The starting design was a 64-residue minibinder that laid two helices against an ABM domain-containing protein from Streptomyces.

Target sequence, possibly one domain of the protein: MPFTEVVTFRLREGVRTEDFLAAAFRMDREFQPTQPGYLPGSRRTLRSPDGTWMISVDWETVQDSENSQAAFADAGEITEAYLGAMDPDSARIETWELFIPPAQ

Starting binder: MTEEEREVAALVVALGKARFDHVAGLYGHALSSGEATPEEVESLRRRLASARADLELYTRRAQQ

Computed backbone of the complex, before any changes:
Amino acid sequence: MPFTEVVTFRLREGVRTEDFLAAAFRMDREFQPTQPGYLPGSRRTLRSPDGTWMISVDWETVQDSENSQAAFADAGEITEAYLGAMDPDSARIETWELFIPPAQ
Amino acid sequence: MTEEEREVAALVVALGKARFDHVAGLYGHALSSGEATPEEVESLRRRLASARADLELYTRRAQQ
């Protein structure tokens, strides 16, 4: 059963938007496609008007998303700039059951 | 451990706690609502145990 993983956070003070986006898009290219169960093309980087950021990723199963979180913890340089940009006290993670319309 | 490595380790702990809190909330709701099947409750229990184990591991790494 597919799920959407949603991470919300604020950036650390002094982090420039373009530097964060470069790190986030490096994740899109170099980390995300290697993760088993990732639904290709589903990673989105979003910002609300109040400055809160959201990363949304779709997975084949909730276990796939949780396995990826463990792999992310060990990923080193690829993830370092992305992780270092977040205010850790602001981070929230949710998983939502994803319902996909039938193909026509 | 470098200062950058320490900062990353702290973020990993914070994200691990965010996952643990989320799954704990789901599990608590499943227990209290009566709407979850025994299979759903057991699945959430396993996810919570895994989230707890990961958080403990990340916390130990961050203290090294």
């Amino acid at each position: 059963m597919p799920f959407t993983e949603v991470v919300t956070f604020r950036l650390r003070e002094g982090v420039r938007t373009e530097d964060f986006l470069a790190a986030a898009f490096r994740m899109d290219r170099e980390f995300q496609p290697t993760q088993p169960g990732y639904l290709p093309g589903s990673r989105r980087t979003l910002r609300s008007p109040d400055g809160t950021w959201m990363i949304s990723v779709d997975w084949e199963t909730v276990q796939d998303s949780e396995n990826s979180q463990a792999a992310f913890a060990d990923a080193g340089e690829i993830t370092e700039a992305y992780l270092g940009a977040m205010d850790p006290d602001s981070a929230r993670i949710e998983t939502w059951e994803l319902f996909i319309p039938p193909a026509q | 451990m470098t200062e950058e490595e320490r900062e990353v380790a702290a973020l990993v702990v914070a994200l691990g706690k965010a996952r643990f809190d989320h799954v704990a909330g789901l599990y608590g709701h499943a227990l209290s609502s009566g709407e979850a099947t025994p299979e759903e409750v057991e699945s959430l229990r396993r996810r919570l145990a895994s989230a707890r184990a990961d958080l403990e591991l990340y916390t130990r790494r961050a203290q090294q």

All structures and outcomes here were predicted by evaluating modelled interfaces, and none was measured.

On the binder's first helix, L11 rested against target L83, M86 and P88, while L15, A18 and H22 lined a target strand running from R92 to T95. Binder R19 hydrogen-bonded to target Q69. From the second helix, R47 and R61 formed salt bridges with target E66 and D74, respectively. Each candidate swapped residues in the incumbent, the best binder so far, and was compared with it.

## Candidate 1: E3R

As a result of E3R, predicted affinity increased, and the swap was kept. Neither side chain made steady contact with the target, so contacts did not explain the gain. A more positive binder may have suited this acidic target at a distance.

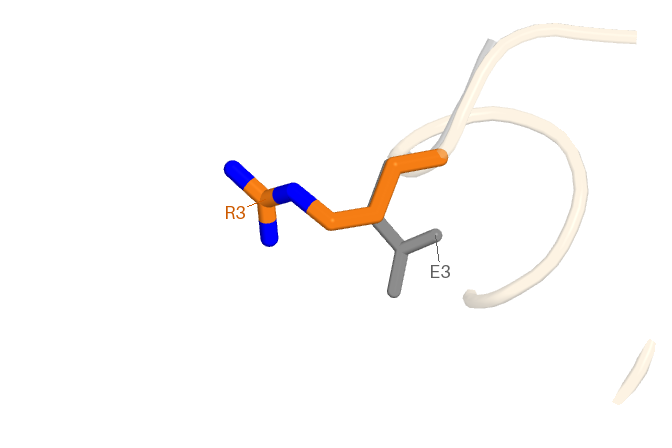
E3R, with no target residue near enough to draw; close-ups show the old side chain gray, the new one orange and target residues blue. Only one of the repeated predictions is pictured each time, with dashes for its possible hydrogen bonds; the discussion ignores those that don't recur across predictions.

## Candidate 2: L11I

In silico, L11I raised affinity and joined the incumbent. Isoleucine kept leucine's contacts with target L83, M86 and P88 and added G84. Binder V8 also reached target L83, though binder L15 left target F72. Branching nearer the backbone may have fitted this nonpolar patch better.

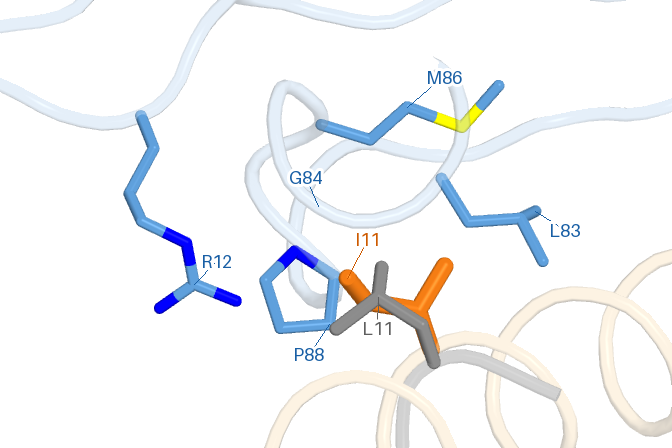
L11I beside target R12, L83, G84, M86 and P88.

## Candidate 3: H22L/R47K

H22L/R47K was predicted to destabilize the complex severely, and no reliable binding position emerged. Binder H22 had hydrogen-bonded to target T95, including its backbone, which leucine's side chain cannot do. Binder R47 had engaged target V62, E66 and T95. The pair did not reveal each swap's share of the loss.

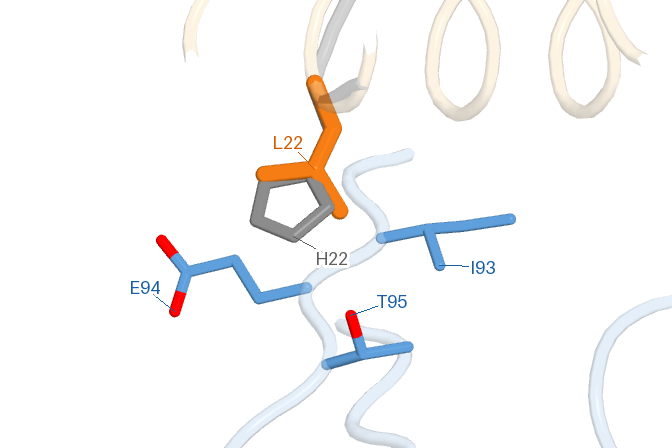
H22L, overlaid on the earlier design's pose, with target I93, E94 and T95.

## Candidate 4: A18I

With A18I, predicted affinity fell sharply, and the binder could not be placed with confidence. Alanine's single methyl group had sat against target R92 and I93. Isoleucine probably needed more room than the gap between helix and strand allowed.

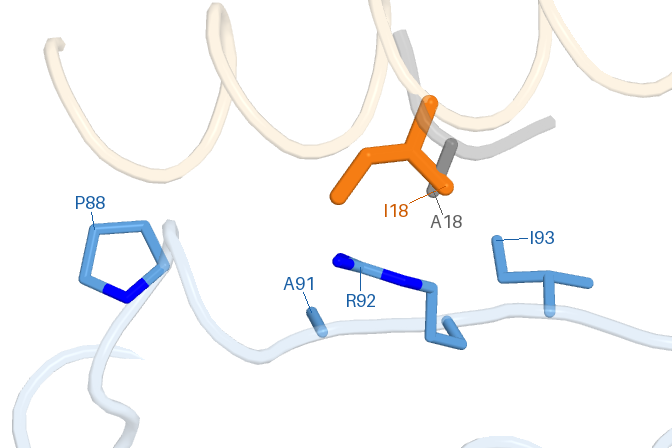
A18I beside target P88, A91, R92 and I93.

## Candidate 5: A18V/R47Q

In silico, A18V/R47Q greatly lowered affinity, leaving the binding arrangement uncertain. Valine added bulk where alanine had met target R92 and I93, and neutral glutamine could not reproduce arginine's salt bridge with target E66. Either or both could have been responsible.

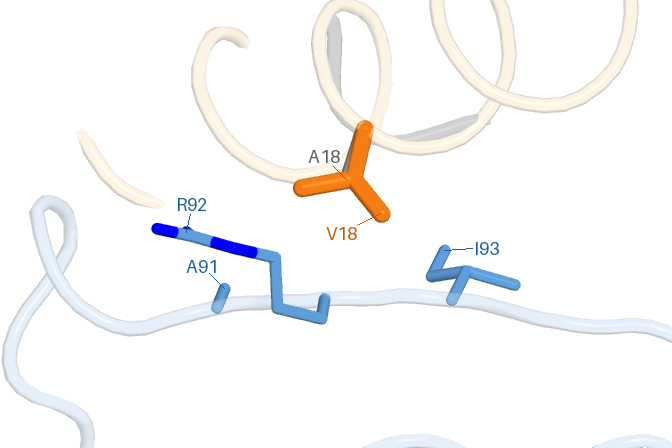
A18V, overlaid on the earlier design's pose, with target A91, R92 and I93.

## Candidate 6: R19E

The computed outcome of R19E was a far less stable complex, with no dependable pose. Arginine had lain against target Q69 and hydrogen-bonded to it. Glutamate shortened that reach and reversed the charge near target E66, plausibly introducing repulsion.

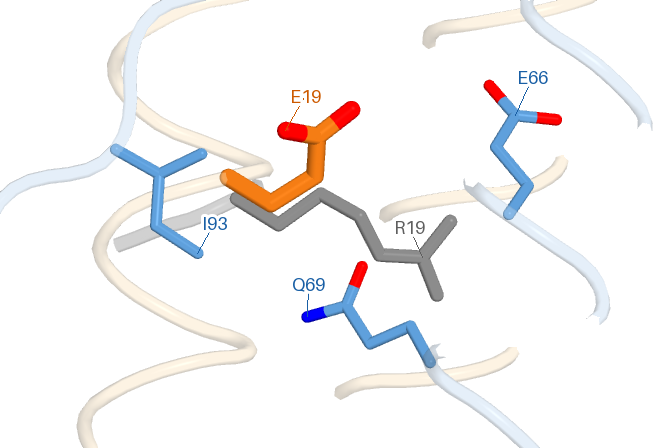
R19E beside target E66, Q69 and I93.

## Candidate 7: A10Y

After A10Y, predicted affinity held about level, so the incumbent stayed. Alanine had only grazed target P88, whereas tyrosine packed against it. Aromatic rings often pair well with proline, but this additional contact brought no evident benefit.

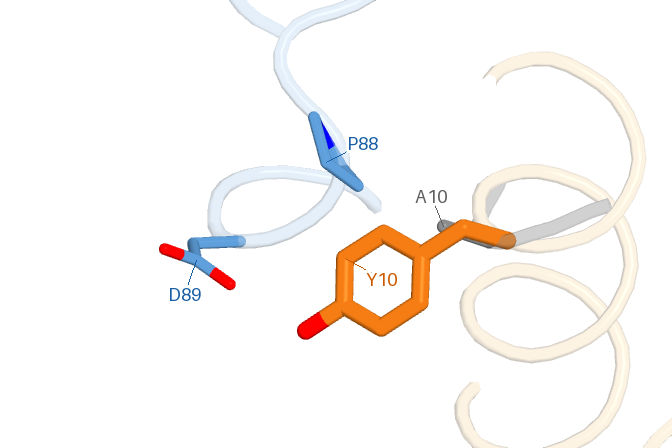
A10Y beside target P88 and D89.

## Candidate 8: G25E

In silico, G25E hardly altered affinity and was not retained. Neither residue touched the target consistently, which probably explained the tolerance. Binder R47 lost its hydrogen bond to target T95, suggesting that this bond was dispensable.

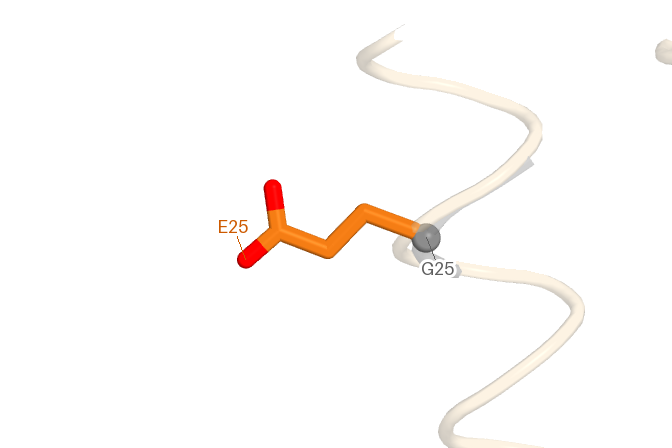
G25E, with no target residue near enough to draw.

## Candidate 9: A18D

A18D strongly destabilized the modelled complex. Aspartate kept alanine's contacts with target R92 and I93 and even hydrogen-bonded to the I93 backbone. However, binder L15 and H22 both lost their packing against I93, and L15 also left target M86. One new bond apparently could not pay for fitting a larger, charged group into a tight space.

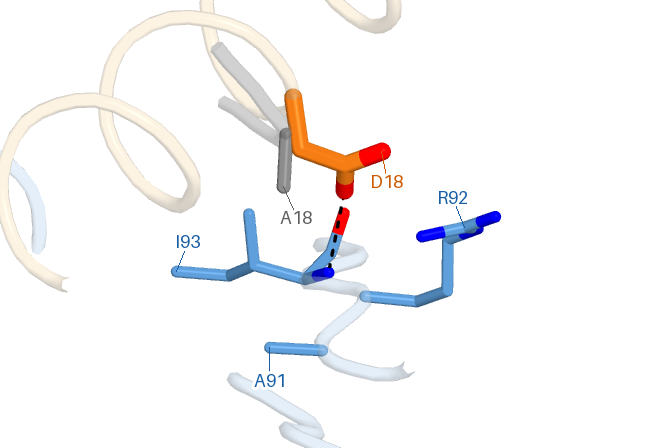
A18D beside target A91, R92 and I93.

## Candidate 10: R47Q

As a result of R47Q, predicted affinity decreased. Glutamine only brushed target V62 and E66, losing the salt bridge to E66 and the hydrogen bond to target T95. Binder R19 gained bonds to target E5 and S65, but the first helix lost packing on target M86 and I93. The missing charge pair was a likely contributor.

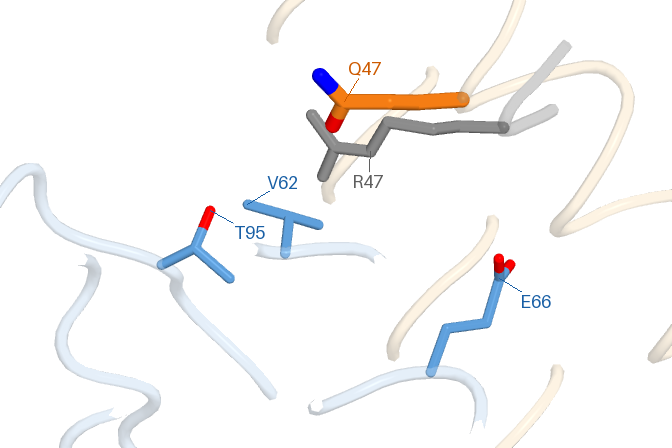
R47Q beside target V62, E66 and T95.

## Candidate 11: V8I/D54K

In silico, V8I/D54K raised affinity, and both swaps were carried forward. Isoleucine extended valine's contact with target L83 to include E80. Where aspartate had skimmed target A70, lysine hydrogen-bonded to the backbone of target E66, bringing positive charge to an acidic region. Binder R19 also gained a salt bridge with target E5. Neither swap could be credited alone.

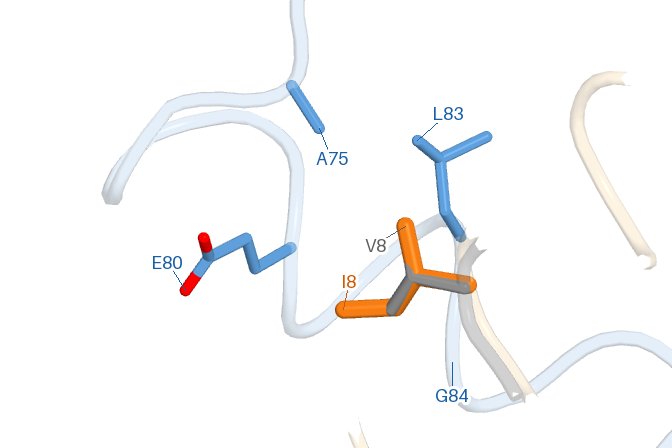
V8I beside target A75, E80, L83 and G84.

## Candidate 12: R47K

The predicted outcome of R47K was a much weaker complex. Despite keeping the charge, lysine lost arginine's salt bridge with target E66 and its packing on V62, making only glancing contact with target F3 and E66. Arginine's longer reach and broad guanidinium group seemed to matter, so this swap could have accounted for much of the loss with H22L/R47K.

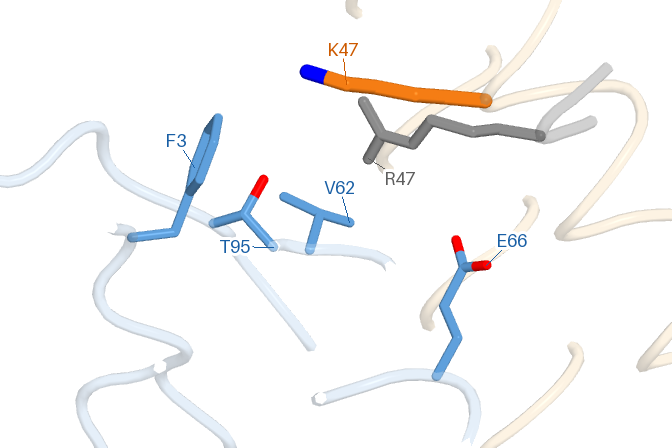
R47K beside target F3, V62, E66 and T95.

## Candidate 13: I11L/R61K

With I11L/R61K, predicted affinity dropped. Leucine touched the same target residues as isoleucine, L83, M86 and P88, while lysine lost arginine's salt bridge with target D74. That loss offered an explanation, but I11L also undid an earlier gain, so both may have contributed.

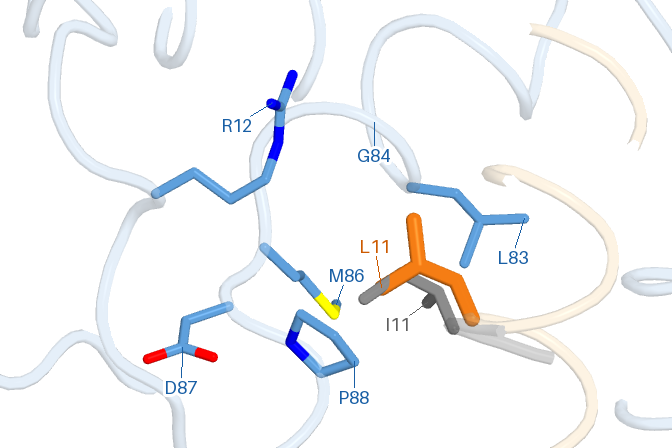
I11L beside target R12, L83, G84, M86, D87 and P88.

## Candidate 14: A18V

In silico, A18V lowered affinity. Valine added target A91 to alanine's contacts with R92 and I93, yet binder I11, V12 and L15 lost interactions with target M86, A73 and Q69, respectively. Together with the isoleucine and aspartate results, this suggested that extra bulk here disturbed the seating of the helix.

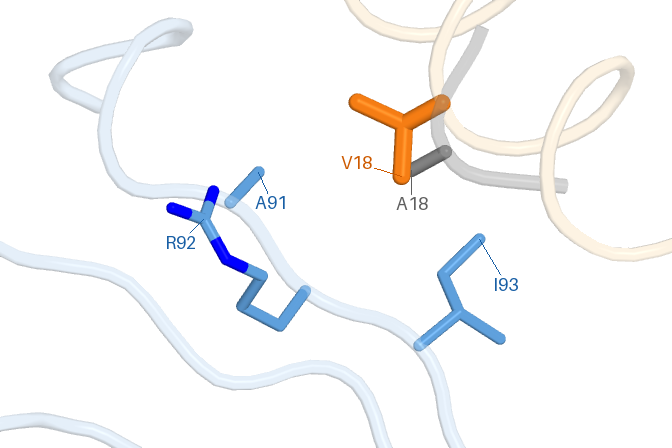
A18V beside target A91, R92 and I93.

## Candidate 15: E4R/I11G

E4R/I11G was predicted to stabilize the complex and became the incumbent. Glutamate had made no steady contact, while arginine lightly touched target E80, A81 and G84, perhaps improving the charge match. Glycine gave up isoleucine's packing on target L83, M86 and P88, but binder A10 now met P88 and binder V12 met L83. These neighbors may have compensated, although the two swaps' effects were not separated.

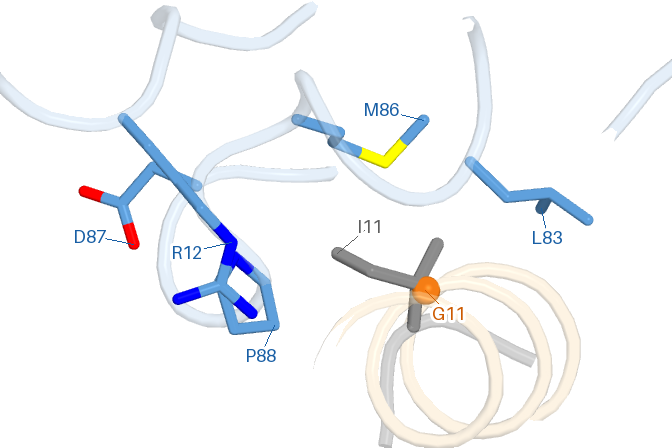
I11G beside target R12, L83, M86, D87 and P88.

## Candidate 16: G11V/G16A

Following G11V/G16A, predicted affinity stayed about the same, and the incumbent stood. Valine restored packing on target L83, M86 and P88, while binder A10 and V12 lost their newly gained contacts. At position 16, alanine grazed target Q69 just as glycine had. The nonpolar patch apparently could be covered in more than one way.

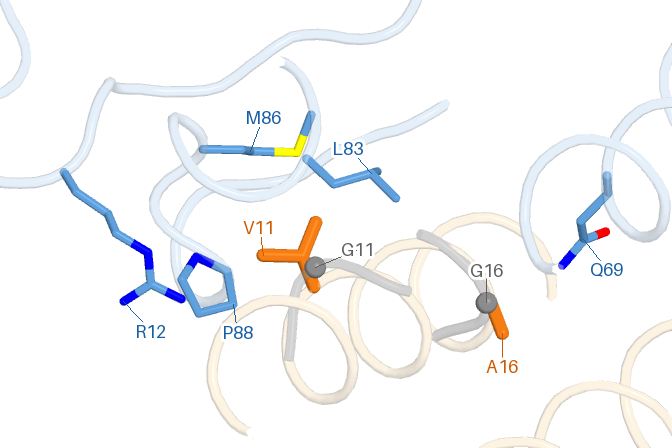
G11V and G16A beside target R12, Q69, L83, M86 and P88.

## Candidate 17: I8T/R47Q

In silico, I8T/R47Q left affinity roughly unchanged and was not adopted. Threonine preserved isoleucine's contacts with target E80 and L83. Glutamine kept target V62 but lost the salt bridge to E66, which binder R46 now supplied. That substitute may explain why R47Q was tolerated here after being costly in an earlier incumbent.

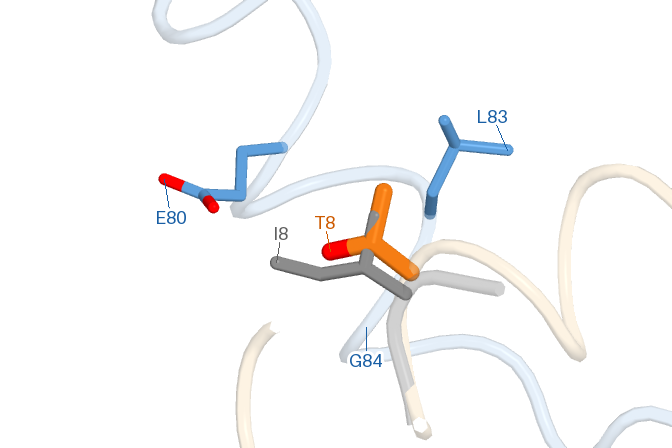
I8T beside target E80, L83 and G84.

## Candidate 18: I8A

I8A left the modelled complex about as stable as before and did not displace the incumbent. Alanine still touched target E80 but lost L83. Binder V12 already packed against L83 in the incumbent, which perhaps made a large side chain at position 8 unnecessary.

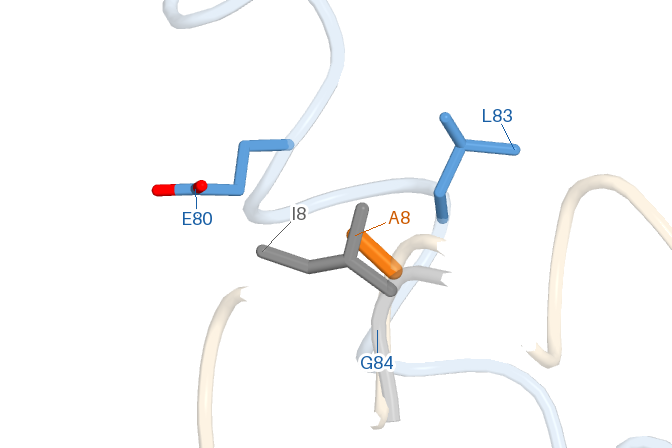
I8A beside target E80, L83 and G84.

## What the predictions favored

The best design was candidate 15, which differed from the start by E3R/E4R/V8I/L11G/D54K. It had a confidently modelled interface and was predicted to bind far better than the starting design.

Final binder: MTRREREIAAGVVALGKARFDHVAGLYGHALSSGEATPEEVESLRRRLASARAKLELYTRRAQQ

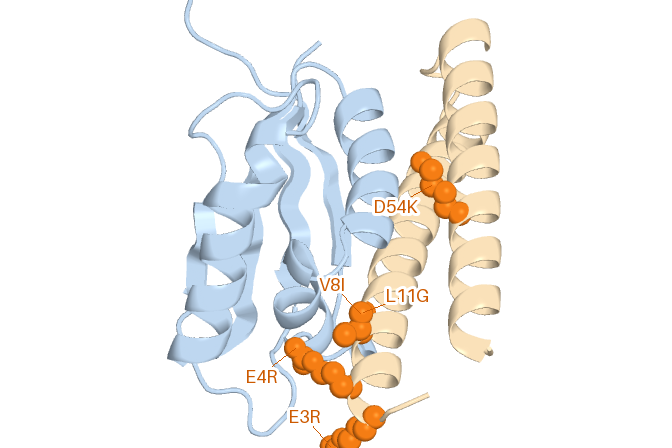
The whole final complex, with the target pale blue, the binder pale orange and side chains that differ from the start as orange spheres.

Against the target's strand at R92 and I93, the predictions favored a small alanine at binder position 18. Next to it, binder R19 supplied a long, positive side chain that bonded to target E5, S65 and Q69. Binder H22 hydrogen-bonded to target T95, though its importance was never tested alone.

On the second helix, they favored arginine at position 47, opposite target E66, with glutamine tolerated only in the candidate where binder R46 took over the salt bridge. Arginine at 61, opposite target D74, was supported less directly. Replacing acidic residues with basic ones at binder positions 3, 4 and 54 accompanied predicted gains, although only E3R was tested by itself.

The target's nonpolar surface at A73, F72, L83, M86 and P88 was covered jointly by binder residues including A10, V12, A14 and L15, leaving latitude at positions 8 and 11. The swaps the predictions argued against were added bulk at position 18, negative charge at 19, and lysine in place of arginine at 47.